A methionine at the end of a helix marked the site examined on YozK, a DNA repair protein homolog from Bacillus subtilis. The binder was a nanobody, numbered here sequentially rather than by an antibody scheme. All structures and effects on binding were computed, not measured.

Target sequence: MTDYSQFPRENILCVDMKSFYASVSAVAMGLNPLTCYLAVVGNTDRQGSVVLAASPALKKDFGIKTGSRLFEIPEDPRIYIVNPQMKLFIRVSTEITKLFYRFVPEKCVHTYSID

Starting nanobody: QVQLVETGGGLVQPGGSLRLSCTASGFFFRYMDMNWVRQAPGKGLEWLSLIDAIEGDTSYADSVKGRFTISRDNAKNTLYLQMNSLQPDDTAVYFCARSYLGVSPGLISHFDHWGQGTQVTVSS

Structure prediction before any mutation:
């Protein structure tokens, strides 16, 4: 009965917000979002400021994640530390959402969730 | 690799006009705030203008307000500065510069990439 052409499309639409802000910032700056070291920090002028998003490579190689503090980030010239660009994040999120509506009409089919 | 290249500088008489261009590559120009900065002979850097990537809002230093107009063409990855009513005091090297994300206007220390500059000379 199940048509494999309807295989779970919702998994394609899941966006990790923790990584999203870092990825959007990286791409805008001309960096590879998968391999760069980038942290989005609430106020780069304050060492106690909180990391709002971290690139996957930064988390993997340096253990820096959402909730880390700016002072926990090593002084490594490969690491980019940026302020949040909320207007940019909202604009890009809106465009991604519009794209999803074109692929997934208002009719919802049962979708298979993989977690 | 990020690159910014200015063109359009030159010699102009007082009261004249010039249009500077800055061509960007190596990043998504449409998402980055862009600035013009100048350095007159023997002087420090002077921030002139900013254009916001998202809303297109512009800001100007008092010294050029009303005479200079910043604009951008995202399809051509090009930043412009239209300079009108030029005076000898406008003689300088003019640079385009990319803002580090979220930088307020006039904070030159937070520009992460600069062009090589183009010379503008206003002389009779």
């Amino acid at each position: 009965m199940t048509d494999y052409s309807q295989f779970p499309r919702e998994n394609i639409l899941c966006v990790d917000m923790k990584s999203f802000y870092a990825s959007v910032s990286a791409v805008a700056m001309g960096l590879n979002p998968l391999t760069c070291y980038l942290a989005v920090v609430g106020n780069t002028d304050r060492q106690g400021s909180v990391v709002l998003a971290a690139s996957p490579a930064l988390k993997k190689d340096f253990g820096i994640k959402t909730g880390s503090r700016l002072f926990e980030i090593p002084e490594d010239p490969r690491i980019y530390i940026v302020n949040p660009q909320m207007k940019l994040f909202i604009r890009v999120s809106t465009e991604i959402t519009k794209l999803f509506y074109r692929f997934v009409p208002e009719k919802c089919v049962h979708t298979y969730s993989i977690d | 690799q990020v690159q910014l290249v200015e063109t359009g500088g030159g010699l102009v008489q007082p009261g004249g006009s010039l249009r500077l261009s800055c061509t960007a590559s190596g990043f998504f120009f449409r998402y980055m705030d862009m600035n013009w900065v100048r350095q007159a002979p023997g002087k420090g850097l002077e921030w002139l203008s900013l254009i916001d990537a998202i809303e297109g809002d512009t800001s100007y230093a008092d010294s050029v307000k009303g005479r200079f107009t910043i604009s951008r063409d995202n399809a051509k990855n090009t930043l412009y500065l239209q300079m009108n009513s030029l005076q000898p005091d406008d003689t300088a090297v003019y640079f385009c510069a990319r803002s580090y994300l979220g930088v307020s206007p006039g904070l030159i220390s937070h520009f992460d990439h600069w062009g090589q500059g183009t010379q503008v000379t206003v002389s009779s």

## Variant 1

Tyr31Leu and Asp33Thr in CDR1, with Asp112Pro in CDR3, left predicted binding as poor as at the start. Neither design could be placed reliably on the target, and the starting nanobody remained the running best.

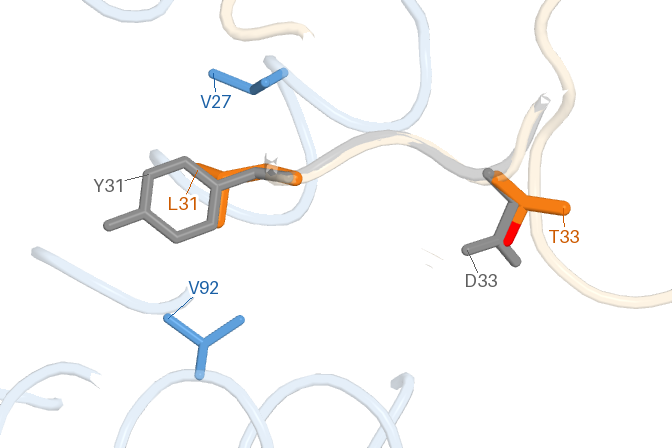
Tyr31Leu and Asp33Thr near target Val27 and Val92, with the old binder laid onto the new pose (old side chains gray, new ones orange, target residues blue). Throughout, dashed lines are the polar contacts of just the one model drawn; the discussion ignores those that don't recur across predictions.

## Variant 2

The CDR1 mutations Gly26Leu and Met32Ile were predicted to be neutral. Introducing these branched hydrophobic side chains left the binding mode unresolved.

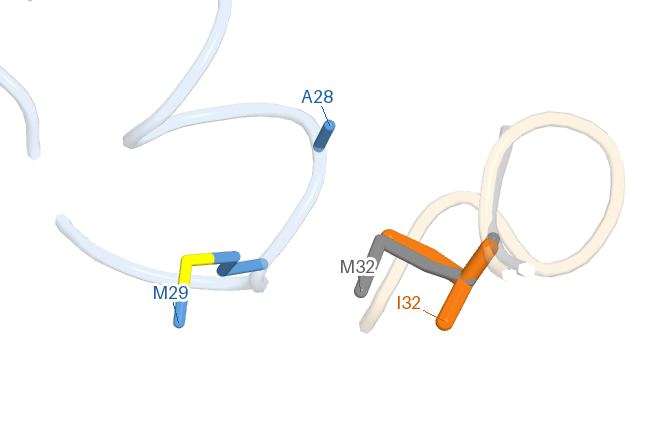
Met32Ile beside target Ala28 and Met29.

## Variant 3

With Met32Lys in CDR1 and Leu101Asn in CDR3, predicted binding stayed equally poor. Both replaced hydrophobic side chains with polar ones, and no credible complex emerged.

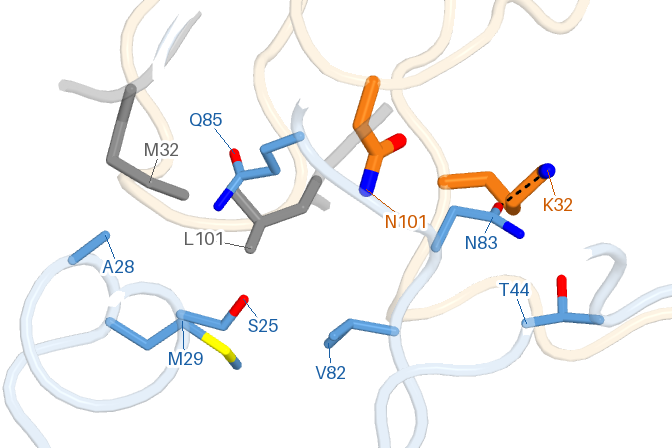
Leu101Asn and Met32Lys with target residues including Ser25, Ala28, Met29 and Gln85.

## Variant 4

Phe28Asn, Phe29Leu and Leu101Pro together made no difference to predicted binding. CDR1 lost two aromatic rings and CDR3 gained a backbone constraint, but the nanobody's placement remained uncertain.

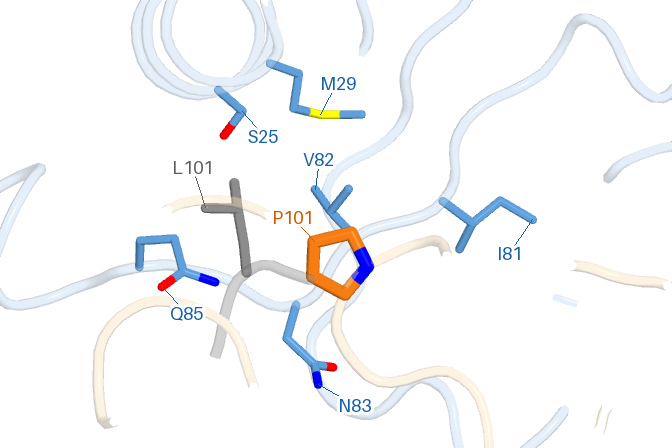
Leu101Pro near target Ser25, Met29, Val82 and Gln85.

## Variant 5

Combining Phe27Ser in CDR1 with Ile54Val and Glu55Trp in CDR2 was expected neither to help nor to hurt. Removing a ring from one loop and adding one to the other yielded no dependable contacts.

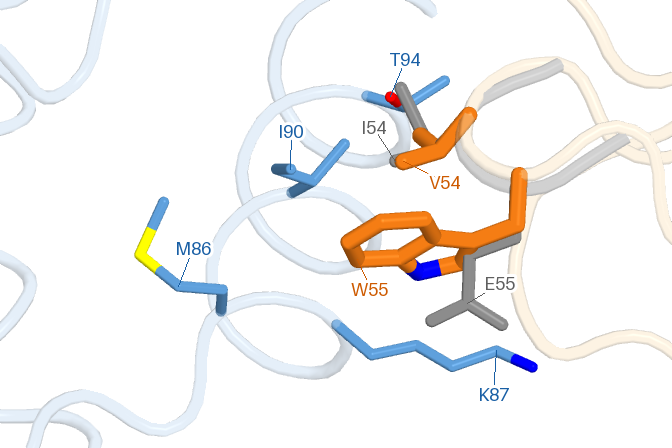
Ile54Val and Glu55Trp near target Met86, Lys87, Ile90 and Thr94, with the old binder superimposed on the new pose.

## Variant 6

Tyr31Leu, Ile54Leu and Leu101Ile, one in each CDR, were jointly predicted to be neutral, and the start remained the running best. As before, a tie between unresolved complexes said little about the individual mutations.

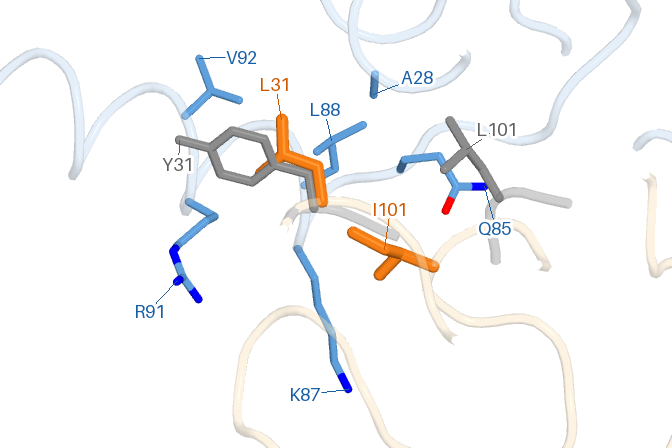
Leu101Ile and Tyr31Leu near target Ala28, Gln85, Leu88 and Val92, with the old binder overlaid on the new pose.

## Variant 7

Phe28Ile in CDR1 and His110Gln in CDR3 were predicted to strengthen binding greatly. The nanobody now adopted a defined position, with its Ile28 resting against target Val27 and Ala28 and forming a backbone-to-backbone hydrogen bond with Ala28. Binder Gln110 made no consistent contact with the target.

Isoleucine may have let the backbones approach where a phenyl ring was too bulky, although the mutations were not tested separately. Both were carried forward in the new running best.

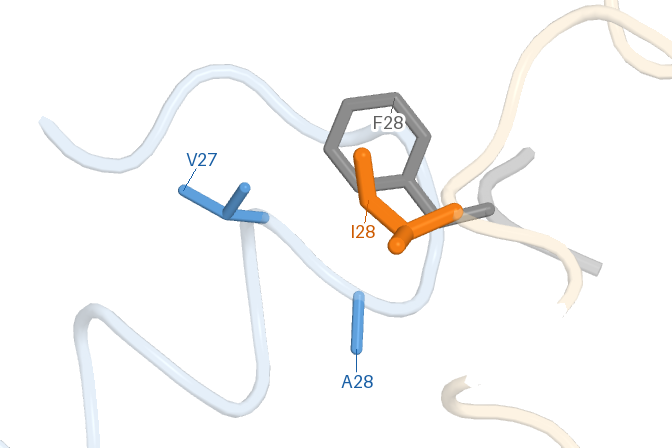
Phe28Ile beside target Val27 and Ala28.

## Variant 8

Met32Phe in CDR1 made predicted binding far weaker. Binder Met32 had lain against target Ala28 and Met29, whereas with phenylalanine the complex was no longer well defined. A rigid ring probably could not fit the space occupied by the flexible methionine, which was retained.

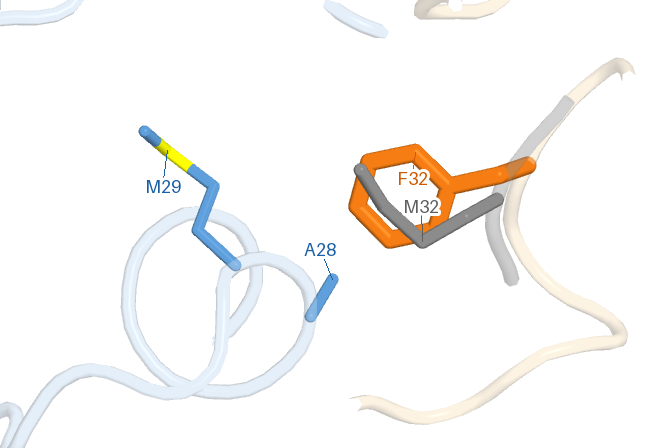
Met32Phe next to target Ala28 and Met29.

## Variant 9

With Ile54Leu and Glu55Asp in CDR2 and Tyr100Leu in CDR3, the modelled interface improved slightly. Binder Leu54 still lay against target Lys87, Leu88 and Arg91, although the backbone hydrogen bond to Arg91 disappeared. The shorter Asp55 kept the salt bridge to target Lys87 without glutamate's packing.

Binder Tyr100 had contacted target Met29, Tyr80 and Val82 and hydrogen-bonded to the Ile81 backbone, whereas Leu100 only grazed Met29 and Val82. Binder Tyr31 and Leu101 also lost contact with target Glu95 and Val82, respectively. These losses did not explain the gain. All three mutations entered the running best.

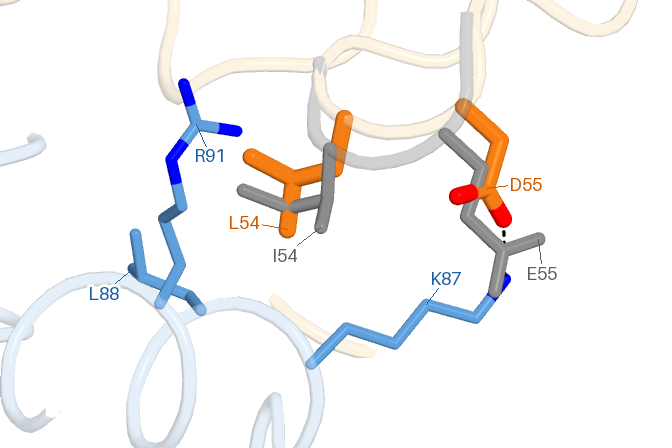
Ile54Leu and Glu55Asp alongside target Lys87, Leu88 and Arg91.

## Variant 10

Met32Ile in CDR1 and Asp112Val in CDR3 were predicted to be highly deleterious. Binder Met32 had packed against target Ala28 and Met29, while binder Asp112 had only brushed Met29. The variant could not be positioned reliably and was dropped. A poor fit of branched isoleucine was plausible, but removal of the aspartate's charge could also have contributed.

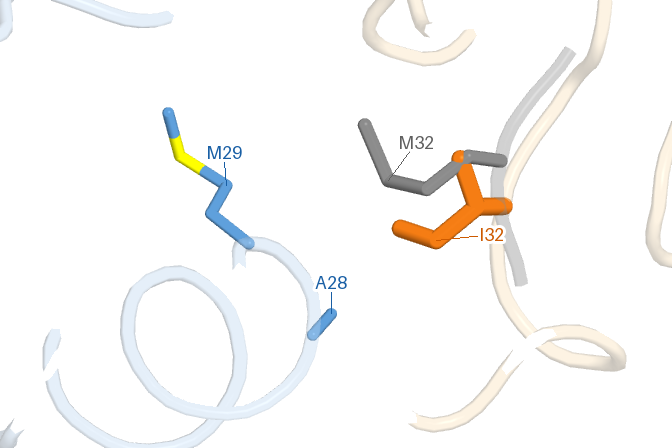
Met32Ile with target Ala28 and Met29.

## Variant 11

Ile28Asn in CDR1 with Leu101Pro in CDR3 was expected to hurt binding. Binder Asn28 preserved isoleucine's contacts and added a hydrogen bond to the target Val27 backbone. Binder Pro101 kept target Met29 and Gln85 as neighbours but exchanged Ser25 and Leu88 for Val82.

Elsewhere, binder Tyr31 gained a backbone hydrogen bond to target Gln85, and binder Asp57 a salt bridge with target Lys87. The added polar contacts evidently did not compensate, and the running best stood.

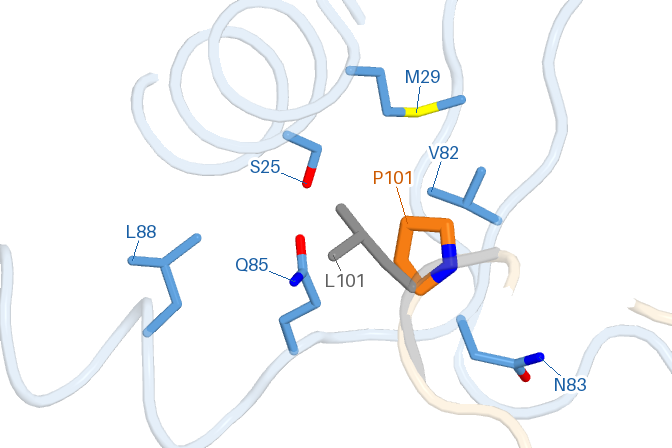
Leu101Pro among target Ser25, Met29, Val82, Gln85 and Leu88.

## Variant 12

Leu101Pro alone left predicted binding about the same and was not kept. Packing shifted as in the preceding variant, while binder Gly102 gained backbone hydrogen bonds to target Asn83 and Gln85, perhaps offsetting the lost leucine contacts. This implicated Ile28Asn in the earlier decline, at least in combination with proline.

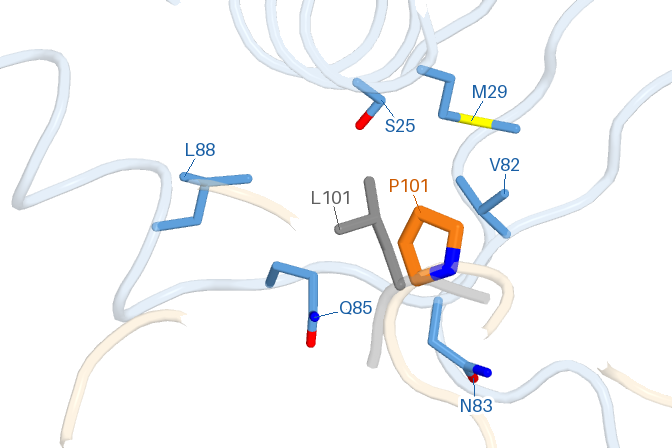
Leu101Pro with target residues including Met29, Val82, Asn83 and Gln85.

## Variant 13

Asp52Glu in CDR2 was predicted to be beneficial and joined the running best. Either side chain made only marginal contact with target Lys87, so the contacts did not account for the improvement. The longer glutamate may have placed its negative charge more favorably near the lysine.

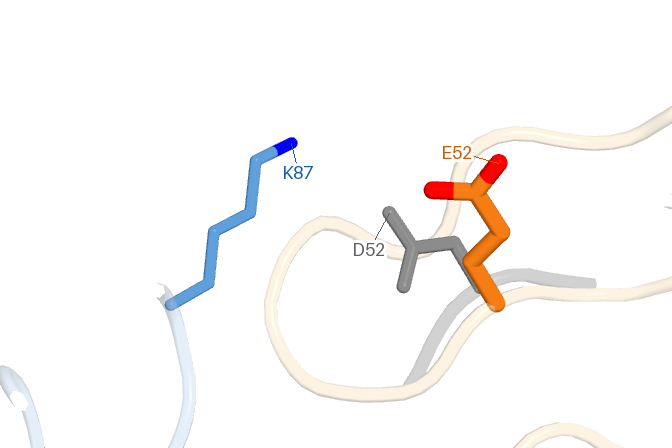
Asp52Glu near target Lys87.

## Variant 14

Gly26Tyr in CDR1 had essentially no effect on predicted binding. Glycine had skimmed target Met29 and Gly30, and tyrosine skimmed only Gly30, suggesting that the ring lay outside the interface. Binder Glu52 gained a salt bridge with target Lys87, while binder Asp55 packed against that lysine and paired with target Arg91. These contacts brought no net advantage, and the mutation was not adopted.

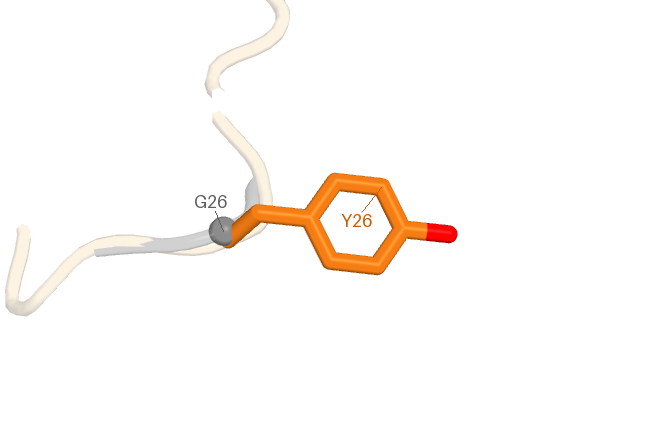
Gly26Tyr, with no target residue close enough to be drawn.

## Variant 15

Ile28Thr in CDR1 was predicted to be roughly neutral. Threonine kept the packing and backbone hydrogen bond with target Ala28, and replaced packing against target Val27 with a hydrogen bond to its backbone. Binder Glu52 and Asp55 gained salt bridges to target Lys87 and Arg91, respectively. Binder Leu101 reached target Ala28, while binder Met32 lost target Met29.

Threonine shares isoleucine's compact, beta-branched shape, which phenylalanine and asparagine lack, so shape may have mattered more here than polarity. The running best kept isoleucine.

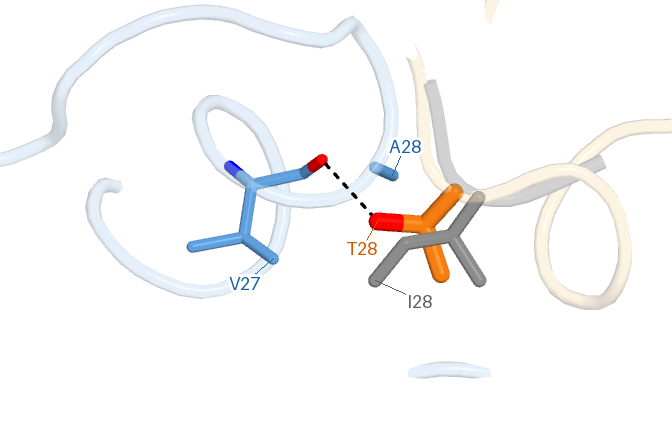
Ile28Thr beside target Val27 and Ala28.

## Variant 16

With Phe27Ile, Leu54Tyr and Leu101Tyr, one in each CDR, the modelled interface deteriorated sharply. Binder Phe27 had contacted target Met29, binder Leu54 had covered target Lys87, Leu88 and Arg91, and binder Leu101 had met target Ser25, Met29 and Gln85. No reliable binding mode remained, and the variant was discarded. The larger tyrosines may have crowded the interface, but their effects could not be separated from the loss of the Phe27 ring.

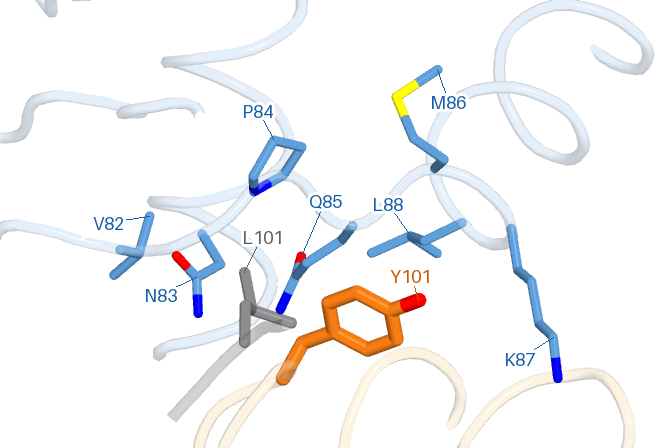
Leu101Tyr beside the target segment from Val82 to Leu88.

## Variant 17

Tyr31Leu in CDR1 was predicted to weaken binding substantially. Tyrosine had spanned target Ala28, Leu88 and Val92, whereas leucine no longer reached Val92. Binder Ile28 and Arg98 also lost their packing against target Ala28 and Met29, respectively.

New contacts from binder Glu52 and Asp55 to target Lys87, and a backbone hydrogen bond from binder Leu54 to target Arg91, did not make up the difference. The longer aromatic side chain probably helped seat CDR1 across both target helices, and it was retained.

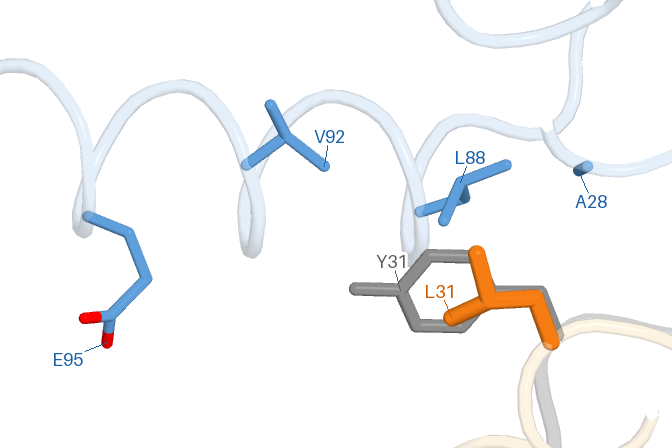
Tyr31Leu with target Ala28, Leu88, Val92 and Glu95.

## The final design and the target's preferences

Variant 13 was the best overall, carrying Phe28Ile, Asp52Glu, Ile54Leu, Glu55Asp, Tyr100Leu and His110Gln. Its predicted binding was far stronger than that of the start, although the interface was modelled with only moderate confidence.

Final nanobody: QVQLVETGGGLVQPGGSLRLSCTASGFIFRYMDMNWVRQAPGKGLEWLSLIEALDGDTSYADSVKGRFTISRDNAKNTLYLQMNSLQPDDTAVYFCARSLLGVSPGLISQFDHWGQGTQVTVSS

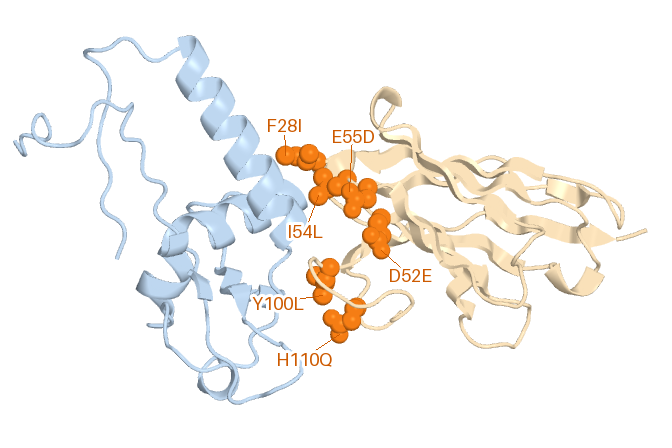
The final complex, with the target pale blue, the binder pale orange and side chains that differ from the start as orange spheres.

The predictions favored a largely hydrophobic surface around target Ala28, Met29 and Leu88. On the binder, this meant a compact, beta-branched residue at position 28 with its backbone bonded to the target, a tyrosine at 31 spanning the helices, and a flexible methionine at 32. Binder Phe27, Arg98 and Leu101 also surrounded target Met29, with Arg98 hydrogen-bonding to its backbone, and proline was tolerated at 101. Near the basic target residues Lys87 and Arg91, the preferred CDR2 combined an aliphatic residue at 54 with glutamate at 52 and an acidic residue at 55.

The predictions disfavored phenylalanine at binder position 32 and leucine at 31. On the less certain evidence of combined mutations, they also argued against phenylalanine or asparagine at 28, Met32Ile with Asp112Val, and tyrosines at 54 and 101 with Phe27Ile. Additional hydrogen bonds and salt bridges did not by themselves signal stronger predicted binding.